The starting design is a 68-residue helical minibinder against an HPt domain-containing protein from Flavobacteriaceae.

Target sequence: MDVVPNLDYICQLSQGDKSFIHEILQVIKKELPLEIWTYNLHLAEEDFVMAAEDVHKLKHKISILGMEKGYHLAVDHEENLIKGNVSLKLDFDEILELMLCFIEKT

Starting design: SMLEKVLKHGVDAYTEAKKNGSSDDDIEKMLRQFVPLLNLYSPDGDLSDDKVYDKYSKKIKAIAKAQQ

A model of the two together, with the target as the first chain:
Amino acid sequence: MDVVPNLDYICQLSQGDKSFIHEILQVIKKELPLEIWTYNLHLAEEDFVMAAEDVHKLKHKISILGMEKGYHLAVDHEENLIKGNVSLKLDFDEILELMLCFIEKT
Amino acid sequence: SMLEKVLKHGVDAYTEAKKNGSSDDDIEKMLRQFVPLLNLYSPDGDLSDDKVYDKYSKKIKAIAKAQQ
């Protein structure tokens, strides 16, 4: 599932407040790598309840970066993880990599 | 604080929607678009989207009313 990160959501809600946009991006840039690392750790430990909580936090950043299809996949992945189902892991990992690549350039 | 800035943007959007005669359903849909940002800066942590909406829609509406 291909989702392209973008600033459409942030720009729409900020109504052109560039300082506000910048602050949001700095928070995501700071937090995203640790949240992804934590998510991968919980998956490796097979702590699916905690991994689902990690996905819950990550999906908000997915939504903030305008990845609407990625958000839907994250909701499904979170629900699957609560049931011990990891079928969406590879698709979700692709979303996370796109986010990391995008936020590094920003 | 960043939460105060998010709430300000929410209040401005709510006030404009009310001025333009938007329906209650359209206003709810618009305010729910703020949930990802509200969750990012909320001190409460892991609240469901519905709980974030419930808490902050009330706060936005109260702030907007106080500014009238």

Binder helix 1 lays Met2, Lys5, Val6 and His9 against target Phe20. Helix 2 sets Phe34, Pro36, Leu37, Leu40 and Tyr41 on a largely nonpolar surface that includes target Tyr9, Leu13, Ile24, Val27 and Ile64. Binder Asn39, the backbone of Leu47 and Asp49 form hydrogen bonds with target His60, His56 and Tyr71, respectively.

All structures and outcomes here are computed predictions, not laboratory measurements. Each variant carries edits to the binder and is compared with the parent, the best design up to that point.

## Variant 1: F34A

F34A removes the helix 2 ring that rests on target Leu13. Predicted binding drops, and the parent is kept. The variant cannot be placed reliably on the target, so its contacts are unknown, but alanine is probably too small to cover Leu13.

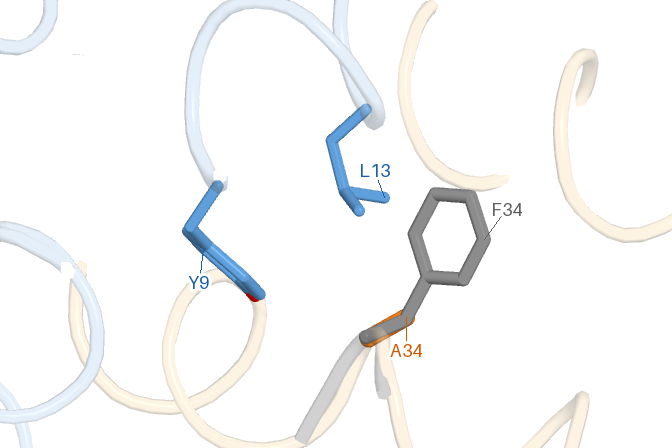
F34A is shown near target Tyr9 and Leu13, with the old side chain gray, the new one orange and target residues blue. Here and below, any dashes link polar atoms that lie close in one sampled model; the discussion ignores those that don't recur across predictions.

## Variant 2: F34Y

F34Y adds a hydroxyl to the same ring over target Leu13. The binder is expected to attach about as firmly as before, and Phe34 stays. Tyrosine keeps the Leu13 contact, suggesting that the ring's bulk matters and the hydroxyl adds little.

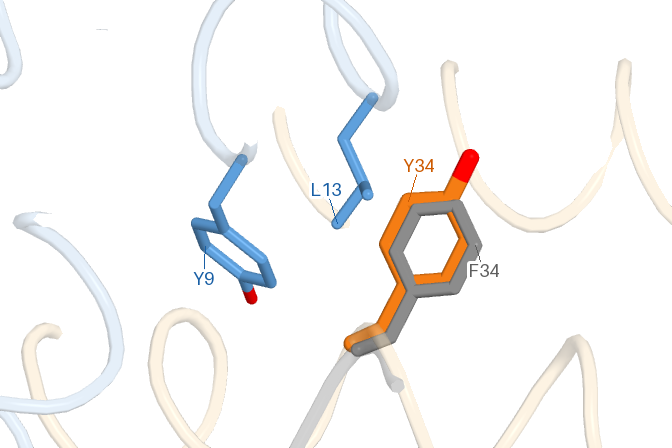
F34Y is shown near target Tyr9 and Leu13.

## Variant 3: H9Y

H9Y replaces the helix 1 histidine that touches target Ser14, Asp17 and Phe20. With this edit, modelled affinity rises, and the variant becomes the parent.

The tyrosine lies against target Ser14, Gln15 and Phe20 and hydrogen-bonds to Asp17. Its longer ring and polar tip likely suit this boundary between an aromatic residue and a polar loop. Elsewhere, binder Asp12 gains a hydrogen bond to target Gln15, binder Asp49 switches from target Tyr71 to His60, and binder Lys5 loses its salt bridge to target Glu23.

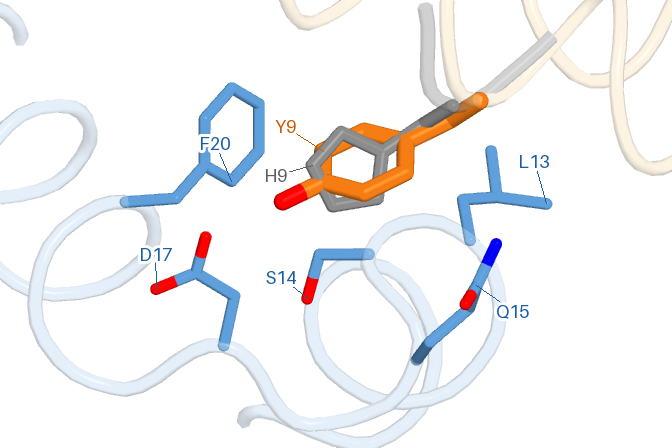
H9Y is shown with target Leu13, Ser14, Gln15, Asp17 and Phe20.

## Variant 4: N39A/G45P

N39A/G45P changes Asn39 in helix 2, which touches and hydrogen-bonds to target His60, and Gly45, a loop residue with no stable target contact. Computed binding increases, and both edits are carried forward. Ala39 still meets His60, without the hydrogen bond, while Pro45 stays off the target. Alanine may stabilize the helix and proline may stiffen the loop, but this variant cannot separate their effects.

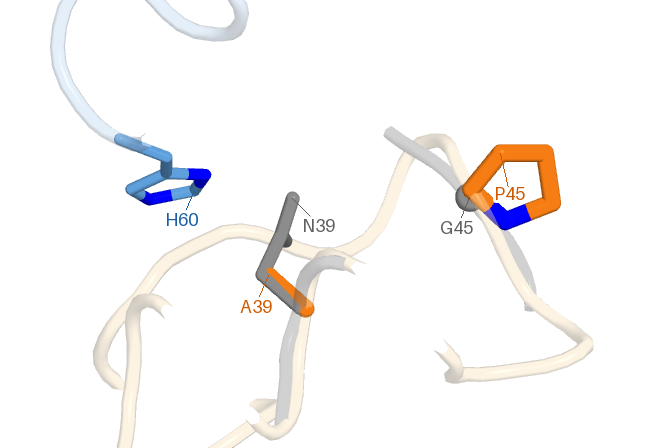
N39A/G45P is shown with target His60.

## Variant 5: V52L

V52L enlarges a helix 3 residue that has no lasting contact with the target. The binder is predicted to attach more firmly, and Leu52 joins the parent.

Leucine also stays clear of the target. Binder Lys5 gains a salt bridge to target Asp17, while binder Met2 and Leu40 lose contact with target Ile24. The benefit is presumably indirect, perhaps through internal packing or leucine's greater preference for helices.

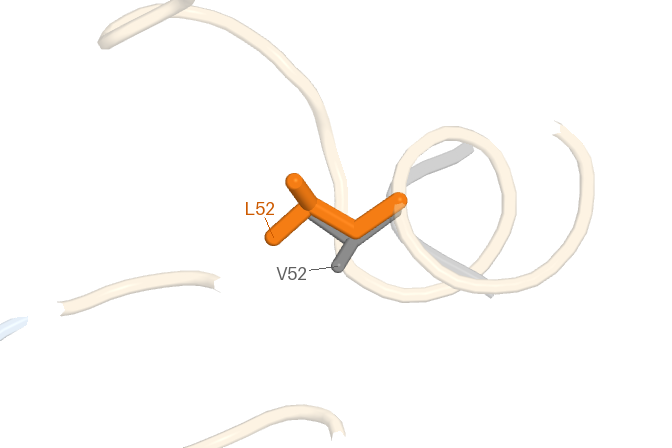
V52L is shown with no target residue close enough to draw.

## Variant 6: L37M/D49Y

L37M/D49Y alters Leu37, which sits among target Tyr9, Leu13, Phe20, Ile24 and Ile64, and Asp49, which now hydrogen-bonds to target His56 and His60. Expected affinity falls sharply, and neither edit is kept. No dependable model of the complex emerges. Flexible methionine may fit the nonpolar patch less well, or tyrosine may disrupt the histidine contacts, and neither can be singled out.

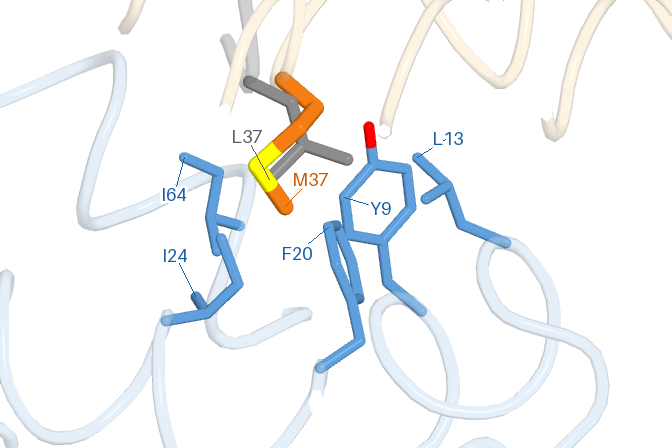
L37M is shown with target Tyr9, Leu13, Phe20, Ile24 and Ile64.

## Variant 7: D49L

D49L puts a nonpolar side chain in place of the helix 3 aspartate bonded to target His56 and His60. Predicted binding drops steeply, and Asp49 stays.

Leucine touches His60 but makes neither hydrogen bond, which likely accounts for much of the loss. The salt bridge from binder Lys5 to target Asp17 also disappears, although the backbone of binder Leu37 gains a hydrogen bond to target Tyr9.

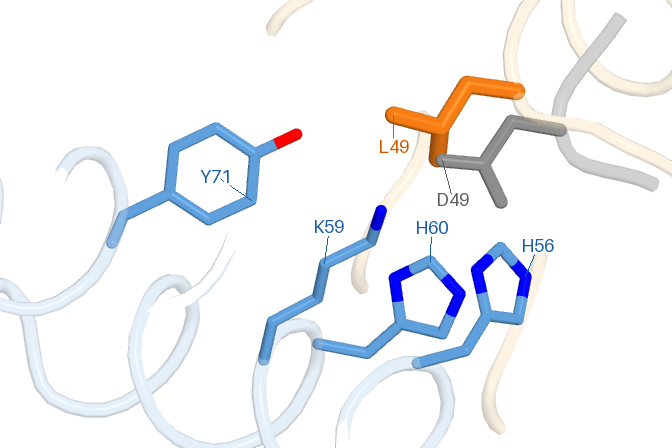
D49L is shown with target His56, Lys59, His60 and Tyr71.

## Variant 8: Y41V

Y41V shortens the helix 2 residue lying against target Ile24 and Val27. Carrying it, the binder is modelled to hold more firmly, and the variant becomes the parent.

Valine only grazes Ile24, but binder Leu40 now reaches target Ile24 and Ile28, and binder Met2 reaches target Val27. Removing the large ring seems to let these neighbors settle onto the nonpolar surface.

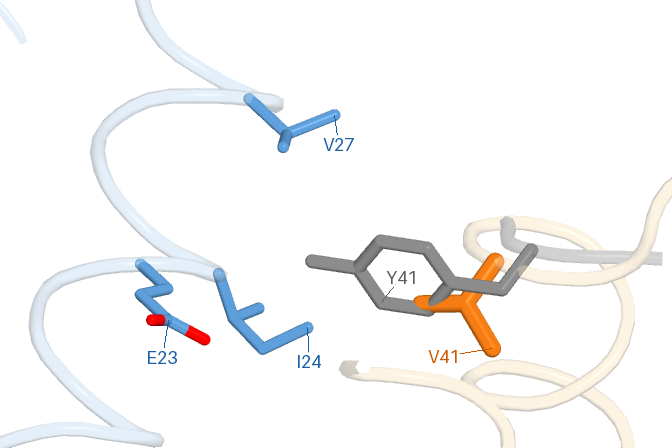
Y41V is shown with target Glu23, Ile24 and Val27.

## Variant 9: V6L/Q33V

V6L/Q33V changes Val6, which touches target Phe20, and Gln33, whose backbone hydrogen-bonds to target Tyr9. Computed affinity holds roughly steady, and the parent is unchanged. Leu6 keeps the Phe20 contact, and Val33 keeps the backbone bond while adding contacts with target Tyr9 and Leu13. Binder Leu37 loses touch with target Phe20, so gains and losses may cancel.

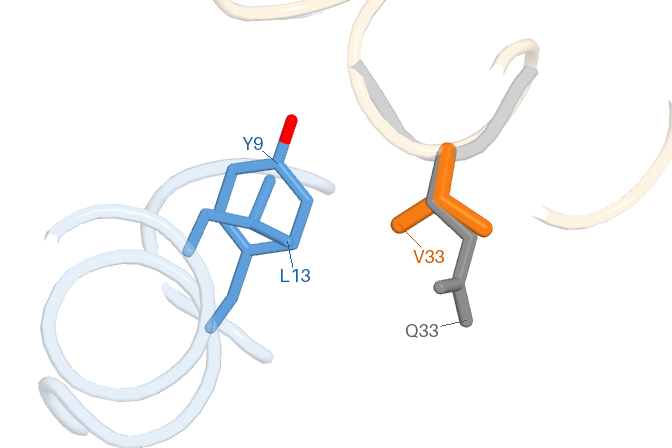
Q33V is shown with target Tyr9 and Leu13.

## Variant 10: L40Y

L40Y places an aromatic ring where leucine meets target Ile24, Val27, Ile28 and Ile64. Modelled binding drops by a wide margin, and Leu40 stays.

Tyrosine retains those partners, touches target Lys61 and hydrogen-bonds to target Glu31. However, binder Met2 shifts from target Val27 to Ile24, binder Pro36 leaves target His60, and binder Asp49 loses its bond to target His56. The ring probably wedges the surfaces out of alignment, outweighing its local gains.

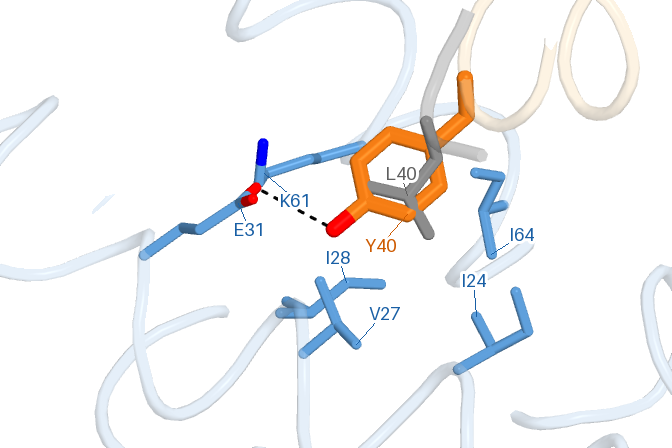
L40Y is shown with target Ile24, Val27, Ile28, Glu31, Lys61 and Ile64.

## Variant 11: R32K

R32K exchanges basic residues at a helix 2 position with no persistent target contact. The binder is expected to attach with similar firmness, and Arg32 stays. Lysine also remains off the target, though binder Asp49 now rests against target His60. Keeping the charge outside the interface likely changes little.

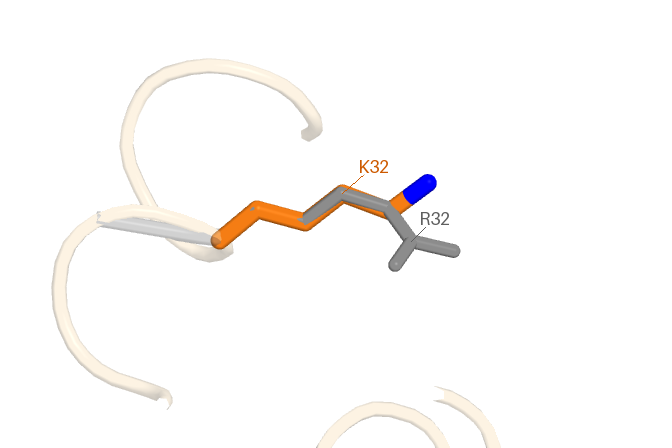
R32K is shown with no target residue near enough to include.

## Variant 12: D49R

D49R reverses the charge of the residue bonded to target His56 and His60. Predicted affinity falls, and the parent is kept. Arginine lies against target His60 and Tyr71 and hydrogen-bonds to the latter, but both histidine bonds are gone. A long, positive side chain appears to suit the histidines less well than a short hydrogen-bond acceptor.

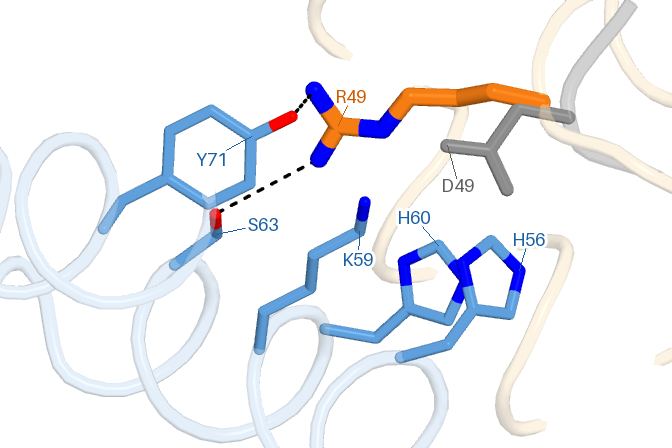
D49R is shown with target His56, Lys59, His60, Ser63 and Tyr71.

## Variant 13: Q33E

Q33E adds a negative charge where the binder backbone hydrogen-bonds to target Tyr9. Computed binding stays about level, and Gln33 is retained. Glutamate preserves the bond, which probably depends little on the side chain, as valine preserves it too.

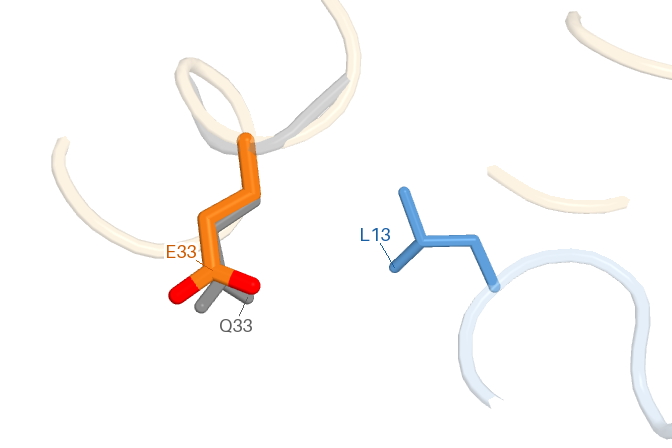
Q33E is shown with target Leu13.

## Variant 14: P45G

P45G restores glycine in place of the loop proline, which has no regular partner on the target. The binder is predicted to hold about equally firmly, and Pro45 stays. Glycine likewise makes no stable contact. Proline thus seems dispensable in this parent, pointing to N39A as the likelier source of the N39A/G45P gain.

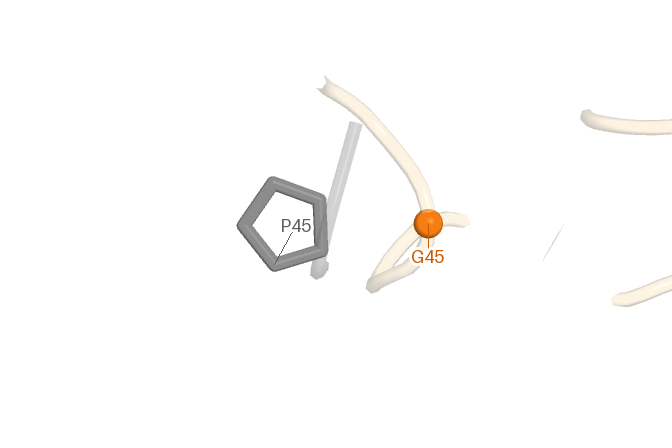
P45G is shown with no target residue within drawing range.

## Variant 15: S42T

S42T adds a methyl group to a loop serine without sustained target contact. Modelled affinity is essentially unchanged, and Ser42 stays. Threonine does not engage the target either, which probably explains the tolerance.

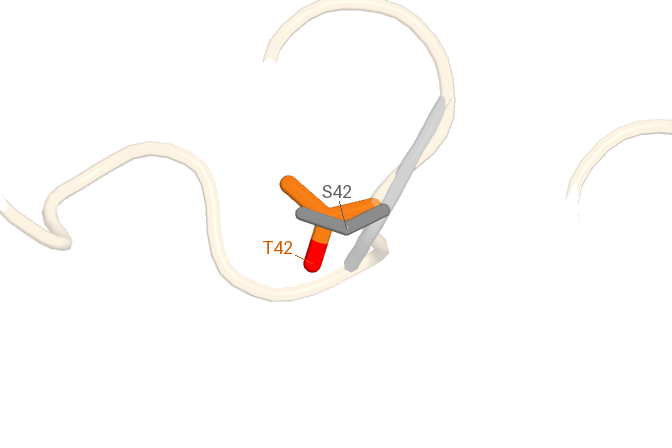
S42T is shown with no target residue close enough to appear.

## Variant 16: L40N

L40N introduces a polar amide where leucine touches target Ile24, Val27, Ile28 and Ile64. Predicted binding stays about level, and the parent keeps Leu40.

Of those partners, asparagine retains only Ile64, but it hydrogen-bonds to target Lys61, and binder Lys5 regains its salt bridge to target Glu23. These polar contacts may offset the lost packing. Alongside L40Y, this suggests that size matters more here than hydrophobicity.

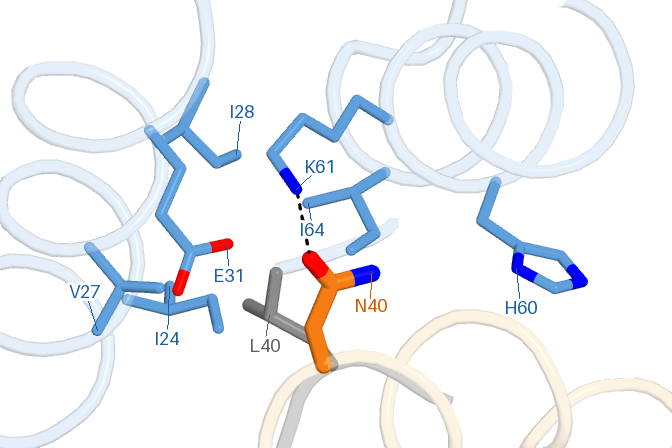
L40N is shown with target Ile24, Val27, Ile28, Glu31, His60, Lys61 and Ile64.

## Variant 17: F34M/D49S

F34M/D49S replaces the ring on target Leu13 and the carboxylate bonded to target His56 and His60. The binder is expected to attach less firmly, and neither edit is kept. Met34 only brushes target Tyr9 and Leu13, while Ser49 maintains both hydrogen bonds. Thinner packing, the missing charge or both could be responsible.

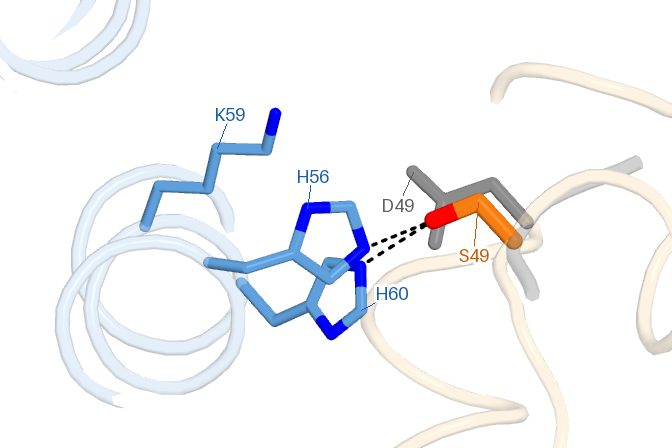
D49S is shown with target His56, Lys59 and His60.

## Variant 18: M2I/Y9W

M2I/Y9W alters helix 1. Binder Met2 touches target Phe20, Glu23 and Val27, while binder Tyr9 contacts target Leu13, Ser14, Gln15 and Phe20 and hydrogen-bonds to Asp17. With both edits, computed affinity falls, and the parent stands.

Ile2 no longer reaches Val27, Trp9 loses the Leu13 contact and the hydrogen bond, and binder Lys5 loses its salt bridge to target Asp17. Either isoleucine's shorter reach or tryptophan's lack of a hydroxyl may contribute.

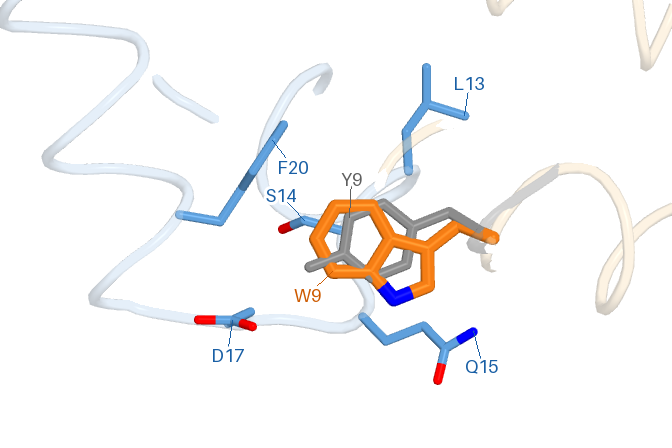
Y9W is shown with target Leu13, Ser14, Gln15, Asp17 and Phe20.

## Final design

The best design overall is variant 8, which carries H9Y/N39A/Y41V/G45P/V52L. Its predicted binding is far better than that of the starting design, and its interface is modelled with confidence.

Final sequence: SMLEKVLKYGVDAYTEAKKNGSSDDDIEKMLRQFVPLLALVSPDPDLSDDKLYDKYSKKIKAIAKAQQ

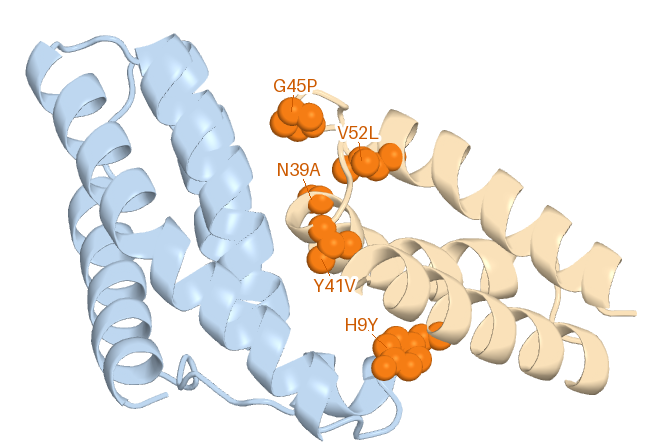
The whole final complex is shown with the target pale blue, the binder pale orange and the side chains that differ from the start as orange spheres.

## What the predictions favor

The predictions favor a nonpolar center with hydrogen bonds at its edges. Binder Pro36 and Leu37 occupy that center, around target Tyr9 and Ile64, although neither is varied alone. Binder position 34 does well with phenylalanine or tyrosine over target Leu13. Position 40 accepts a medium-sized leucine or asparagine, and valine is preferred to tyrosine at 41, apparently because it leaves its neighbors room. Alanine is probably the better choice at 39, and leucine at 52 helps from outside the interface.

At one edge, binder position 9 favors tyrosine, which covers target Phe20 and bonds to target Asp17, with binder Met2, Lys5 and Val6 packed alongside. At the other, binder position 49 favors aspartate, a short acceptor for target His56 and His60. Binder positions 6, 32, 33, 42 and 45 tolerate the edits tried.

The predictions argue against cutting position 34 down to alanine, forcing a bulky ring into position 40, or placing a nonpolar or long basic residue at 49. Extra contacts at one position do not improve modelled binding when the rest of the interface is displaced to make them.